The target is a heavy-metal resistance protein from Flavobacteriaceae.

Target sequence: MKNILAVLVLFISFSAMGQDTHLQISSDEMQEKAKTITDKYVDALGLRAKQELLFRKKVEEYLIREQEIKENNEGEDMLNKMVALRQNEAAEMGDILTRIQLEKYKEIRPDIQPLARIKQ

Starting minibinder: SAEAIKMLIKEFKGYVKYAAEENPEKRDEYLAIKQEAEKVLAKEGLSEEELYRALVDAFKKVEALQ

The two are predicted to dock like this:
């Protein structure tokens, strides 16, 4: 019930603006965050240009999913969903990274992208 | 799964580091939480459920301190 009301409020806000300016602003913010995060991985993983592009887009996708989890969950439920999300992200990074790069990615991610505060 | 527990241990250590950097005046309190959690996790014979519960409790202690 509460999640339905939050989604409804977001829809009303977007419709009232005509164009989806809220989603556009959020997308631009997520794109900037993804670039900043990806830049921290480039040298450590030795990303080639095509890998860097694909990696950045994957990071952006998962930042959006992370935001949705944090906005709609709290406490242990949020932590469970964040753990599952990070497992899925690492699995999908396997399509972009070599095996050696993927192992390094998993090692350094907690330093580069620490779990954010659960109760934001 | 054992892989999820190993990942969660690494994420906990990163979270403690982040929290201590965001609130340096409580750094010793955050490190004490980390040390206590590490002692529990080092015990022999813990099931995956017991390890998970210990990690959840440690995350909650860090959150409550912020």
């Amino acid at each position: 019930m509460k999640n339905i009301l939050a989604v409804l409020v977001l829809f009303i806000s977007f419709s009232a603006m005509g164009q989806d300016t809220h989603l556009q602003i959020s997308s631009d913010e997520m794109q900037e965050k993804a670039k900043t995060i990806t830049d921290k991985y480039v040298d450590a993983l030795g990303l080639r240009a095509k890998q860097e592009l694909l990696f950045r887009k994957k990071v952006e996708e998962y930042l959006i999913r992370e935001q949705e989890i944090k906005e709609n969950n709290e406490g242990e439920d949020m932590l469970n969903k964040m753990v599952a999300l990070r497992q899925n992200e690492a699995a999908e990074m396997g399509d972009i990274l070599t095996r050696i790069q993927l192992e390094k990615y998993k090692e350094i991610r907690p330093d580069i992208q620490p779990l954010a505060r659960i109760k934001q | 799964s054992a892989e999820a527990i190993k990942m969660l241990i690494k994420e906990f250590k990163g979270y403690v580091k982040y929290a201590a950097e965001e609130n340096p005046e409580k750094r010793d309190e955050y490190l004490a939480i980390k040390q206590e959690a590490e002692k529990v996790l080092a015990k022999e014979g813990l099931s995956e459920e017991e390890l998970y519960r210990a990690l959840v409790d440690a995350f909650k202690k860090v959150e409550a301190l912020q």

All structures and binding effects here are computed, not measured, and may be mistaken.

## Mutant 1: E63M

Q: Binder E63, in helix 3, lies against target I118 and hydrogen-bonds to its backbone. How does E63M compare with the template, the best design so far, here the starting sequence?

A: It is predicted to bind better and becomes the template. M63 touches target G75 instead, while binder Y15 and Y18 gain target A116, and binder V56 gains target L79. Closer nonpolar packing may outweigh the lost hydrogen bond.

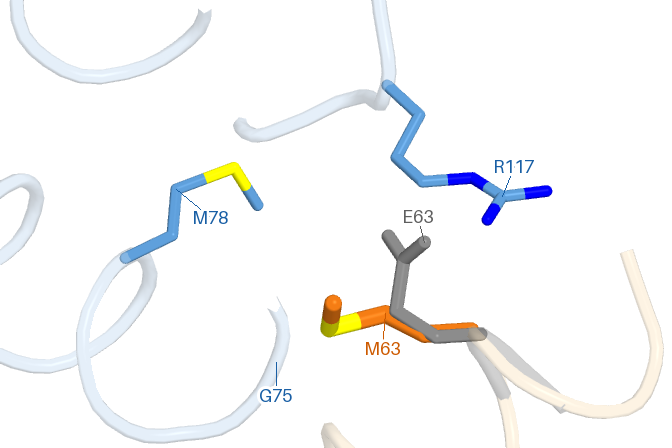
E63M near target G75, M78 and R117, with the old binder laid onto the new pose, the old side chain gray, the new one orange and target residues blue. Throughout, dashed lines are the polar contacts of just the one model drawn; some don't hold up in repeat predictions, and the text doesn't count them.

## Mutant 2: G14A

Q: Binder G14, in helix 1, only grazes target P110 and P114. What does G14A do?

A: Computed binding goes down, so the template stays. A14 rests on P110, but binder E11 loses its salt bridge to target R109. Even a methyl group may push the helix out of position.

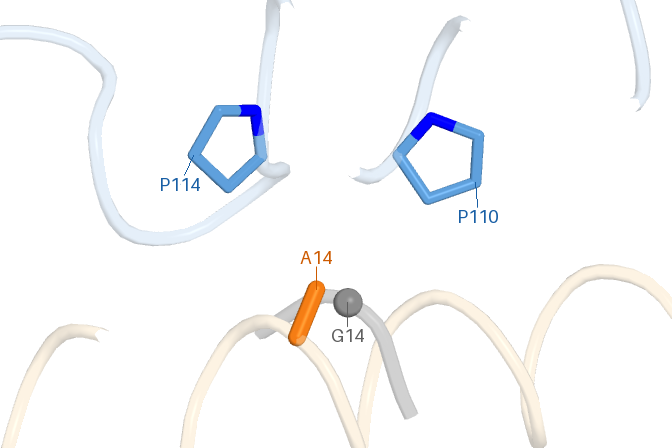
G14A with target P110 and P114.

## Mutant 3: L8A

Q: Binder L8, in helix 1, sits against target V83. What follows from shortening it with L8A?

A: Predicted binding is greatly reduced, and the change is dropped. No reliable pose emerges, so the new contacts are unknown. Leucine probably supplies hydrophobic bulk that alanine cannot.

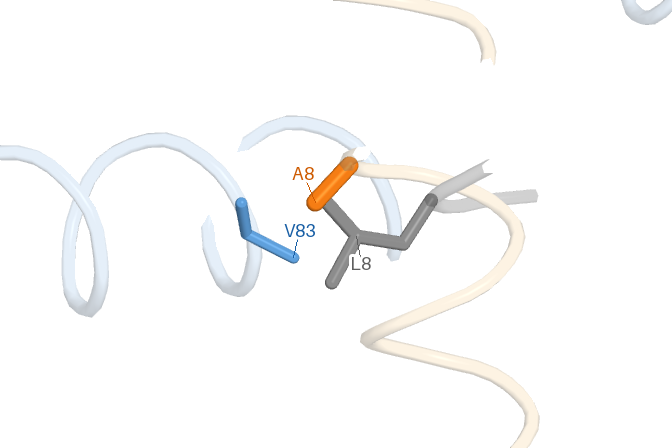
L8A with target V83.

## Mutant 4: K60L

Q: Binder K60, in helix 3, forms a salt bridge with target E76. How does K60L fare?

A: The modelled interface improves greatly, making this the new template. L60 packs against target G75 and E76, though binder E11 loses touch with target L115. Covering this patch with a nonpolar side chain seems worth more than the salt bridge, which water may have weakened.

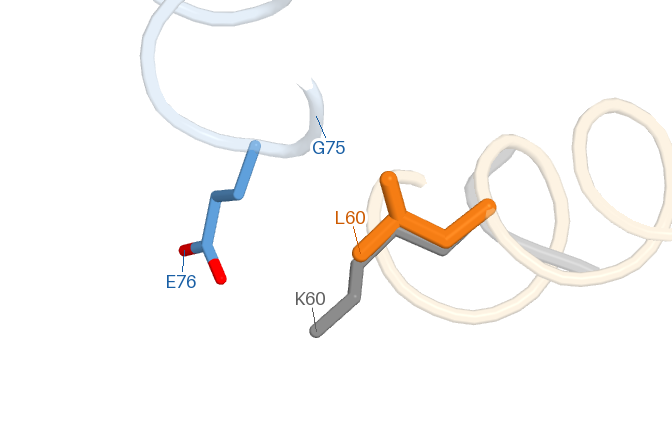
K60L with target G75 and E76.

## Mutant 5: Y52F

Q: Binder Y52, in helix 3, hydrogen-bonds to target N80. What happens when Y52F removes its hydroxyl?

A: The mutant is predicted to bind worse and is set aside. F52 still touches N80 but cannot make the hydrogen bond, which likely explains the loss.

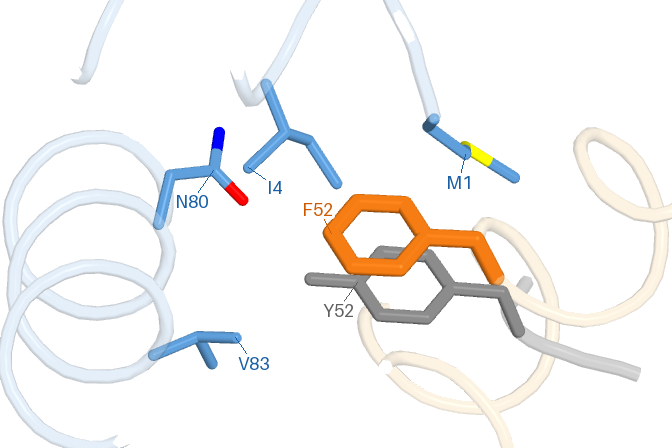
Y52F with target M1, I4, N80 and V83.

## Mutant 6: E11R

Q: Binder E11, in helix 1, forms salt bridges with target R86 and R109 and lies against R86 and P110. What does reversing its charge with E11R do?

A: Computed binding goes down sharply, and E11 stays. The model cannot place the binder with confidence. A positive side chain would presumably be repelled by both target arginines.

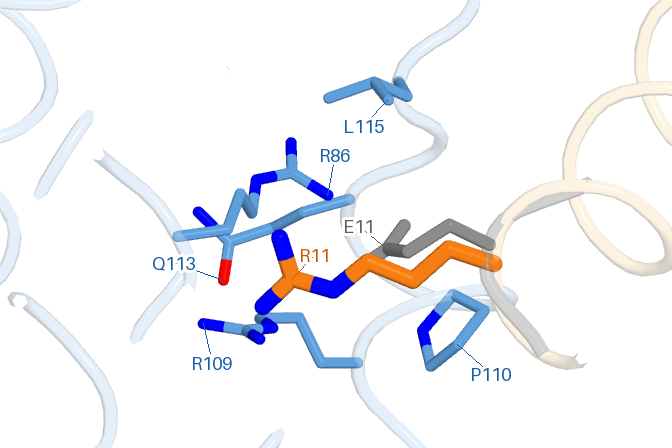
E11R laid onto the template's pose, with target R86, R109, P110, Q113 and L115.

## Mutant 7: E11I

Q: E11I puts a branched, nonpolar residue where the binder's glutamate pairs with target R86 and R109. What is the effect?

A: The modelled interface deteriorates severely, leaving the template as it is. Again there is no dependable pose. Isoleucine brings no charge to repel, so losing the salt bridges may be damaging enough.

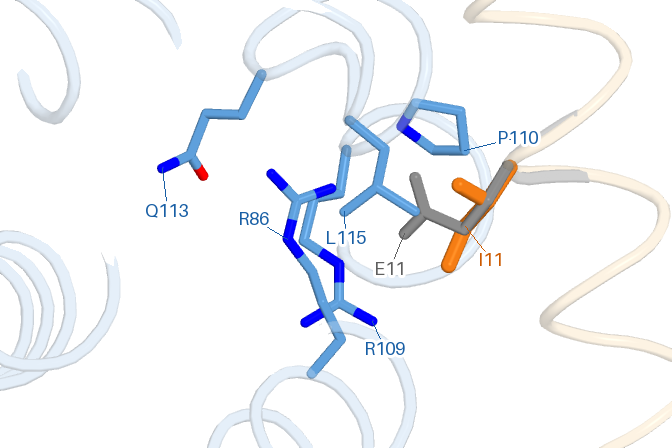
E11I laid onto the template's pose, with target R86, R109, P110, Q113 and L115.

## Mutant 8: K17M

Q: Binder K17, in helix 1, makes a salt bridge with target D111. How does the similarly long but uncharged K17M compare?

A: Predicted binding is reduced, so K17 remains. M17 finds no lasting contact with the target. Unlike at binder position 60, no packing replaces the ion pair, which probably accounts for the difference.

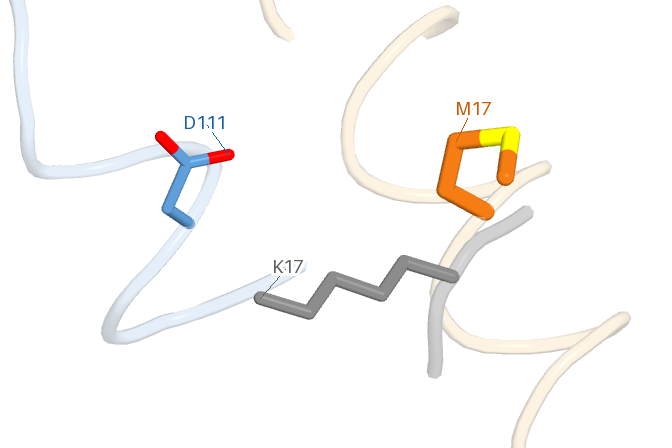
K17M with target D111.

## Mutant 9: E11Y

Q: E11Y offers a ring and a hydroxyl in place of the binder's salt bridges to target R86 and R109. What results?

A: It is predicted to bind far worse and is not kept. Y11 touches target R86, R109, P110 and L115 and hydrogen-bonds to R109, while binder K10 reaches P110. These neutral contacts apparently cannot replace a negative charge.

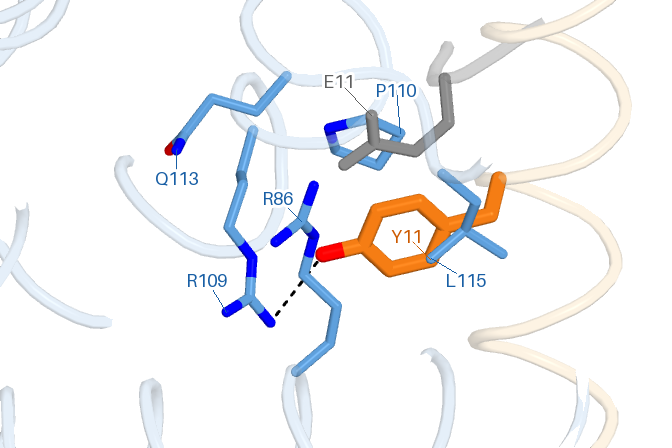
E11Y with target R86, R109, P110, Q113 and L115.

## Mutant 10: L8W

Q: What comes of enlarging binder L8, which touches target V83, with L8W?

A: Computed binding goes down steeply, and the template keeps L8. W8 spreads over target L79, V83 and L115, but binder V56 loses L79. Together with L8A, this suggests a space suited to a medium-sized side chain.

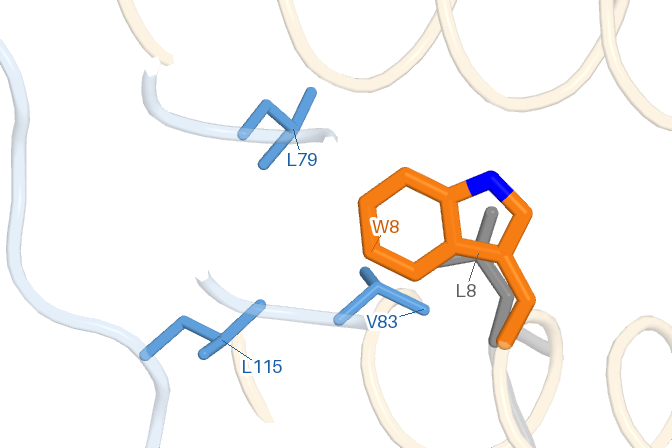
L8W with target L79, V83 and L115.

## Mutant 11: G14A

Q: The template now carries L60, and binder G14 still just brushes target P110 and P114. How does G14A fare here?

A: The modelled interface deteriorates, so G14 stays. A14 meets P110, and binder E11 shifts toward target L115, touching it and hydrogen-bonding to its backbone. E11 loses its packing against target R86 and its salt bridge to R109, and binder K17 parts from target D111. The methyl seems to displace these charge pairs.

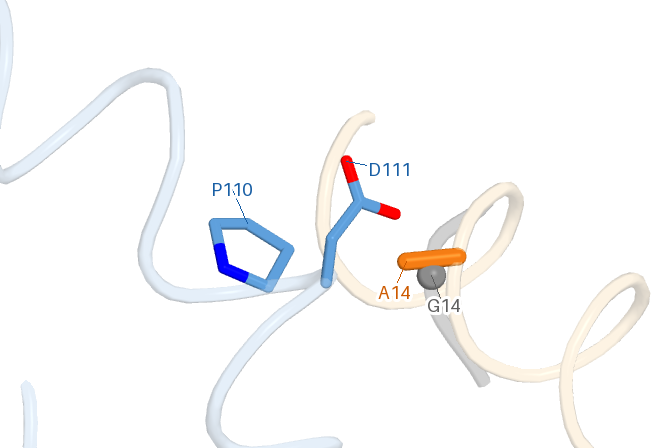
G14A with target P110 and D111.

## Mutant 12: G14N

Q: What if binder G14, in faint contact with target P110 and P114, takes a polar side chain through G14N?

A: Predicted binding is much reduced, and the mutant is discarded. N14 hydrogen-bonds to the backbone of P110, binder K10 gains target P110 and D111, and binder E11 bonds to the backbone of target L115. However, E11 loses target R86, salt bridge included, and binder M7 loses target Q87. Making room for asparagine probably shifts helix 1.

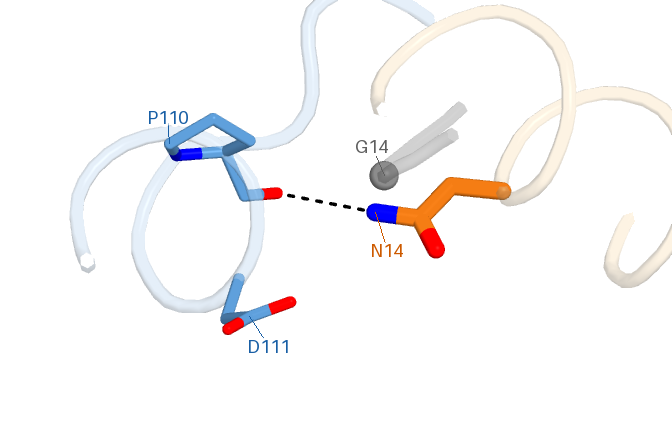
G14N with target P110 and D111.

## Mutant 13: E11L

Q: Binder E11 touches target P110 as well as pairing with R86 and R109. How does the helix-friendly, nonpolar E11L perform?

A: This mutant is predicted to bind much worse, and the template stands. L11 lies against target V83, R86 and L115, and binder K10 touches P110. Both salt bridges vanish, and binder K17, V56 and L60 lose target D111, L79 and E76, respectively. As with the other replacements, the missing negative charge is the likely cause.

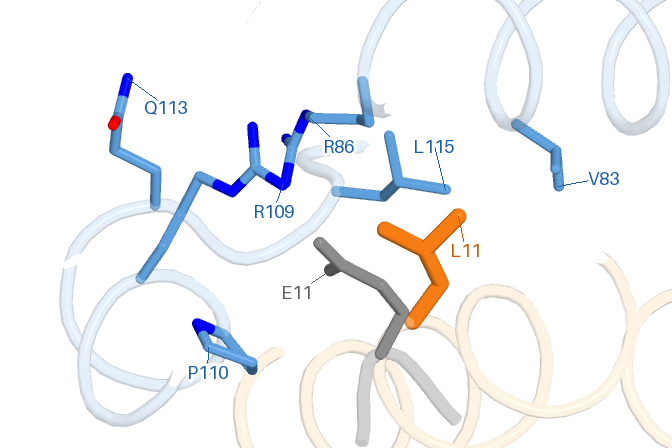
E11L with target V83, R86, R109, P110, Q113 and L115.

## Mutant 14: A4L

Q: Binder A4, near the start of helix 1, scarcely reaches target Q87. What does A4L do?

A: Computed binding goes up, and the change joins the template. L4 packs against Q87, while binder E11 trades packing on target R86 for L115 and keeps both salt bridges. Leucine probably fills space that alanine left open.

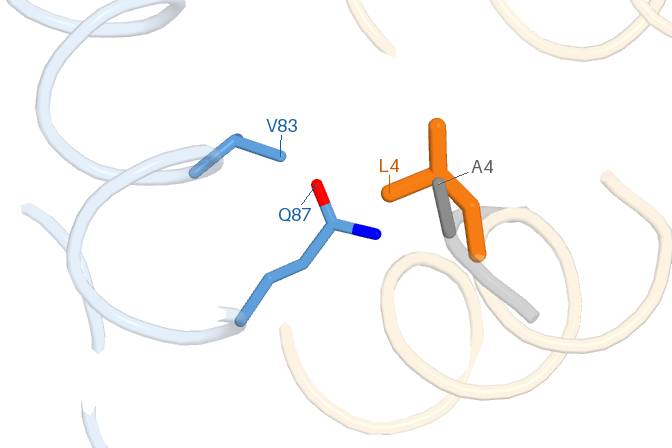
A4L with target V83 and Q87.

## Mutant 15: R53Q

Q: Binder R53, in helix 3, forms a salt bridge with target E76. What is the effect of R53Q?

A: Predicted binding is essentially unchanged, and the template retains R53. Q53 hydrogen-bonds to E76, and binder D57 now sits near that like-charged residue. A neutral polar partner appears to serve about as well here.

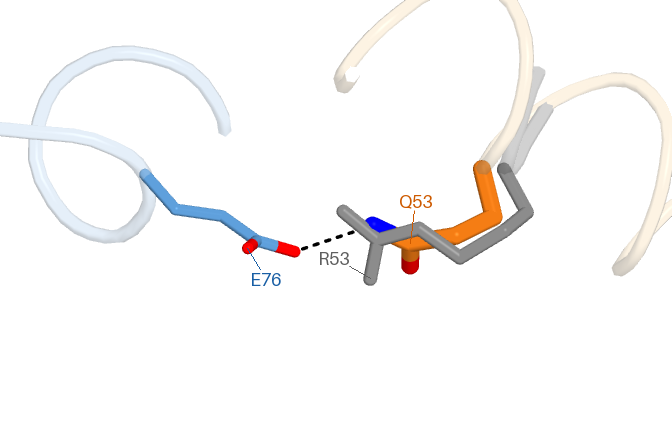
R53Q with target E76.

## Mutant 16: G14A

Q: With L4 also in the template, what does G14A do where the binder's glycine skims target P110 and P114?

A: The modelled interface deteriorates greatly, so glycine is kept. A14 presses on P110 and binder L8 gains target V83, but the salt bridges from binder E11 to target R109 and from binder K17 to target D111 break. The R109 bridge is lost in all three backgrounds, pointing to crowding by the methyl.

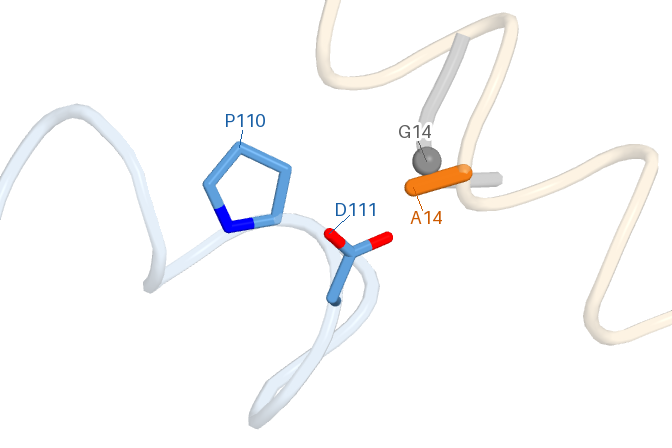
G14A with target P110 and D111.

## The resulting design

The best design overall carries A4L, K60L and E63M. It is predicted to bind far better than the start, with a confidently modelled interface.

Final sequence: SAELIKMLIKEFKGYVKYAAEENPEKRDEYLAIKQEAEKVLAKEGLSEEELYRALVDAFLKVMALQ

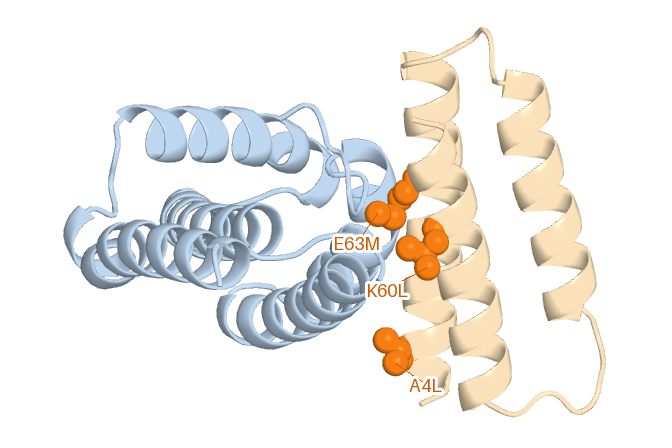
The whole final complex, with the target pale blue, the binder pale orange and the side chains that differ from the start as orange spheres.

## What the target wants

On binder helix 1, the predictions favor glutamate at 11 for target R86 and R109, glycine at 14 beside target P110, and lysine at 17 for target D111. They favor leucine at 8 near target V83 and at 4 against target Q87.

On binder helix 3, they favor tyrosine at 52 for its hydrogen bond to target N80, leucine at 60 over target G75 and E76, and methionine over glutamate at 63. Arginine or glutamine at 53 suits target E76. Binder M7, Y15, Y18, V56 and F59 add packing but were never varied.

The predictions argue against a neutral or positive residue at 11, added bulk at 14, a much smaller or larger residue at 8, and removing the charge at 17 or the hydroxyl at 52. Extra contacts are favored only where the salt bridges of helix 1 survive.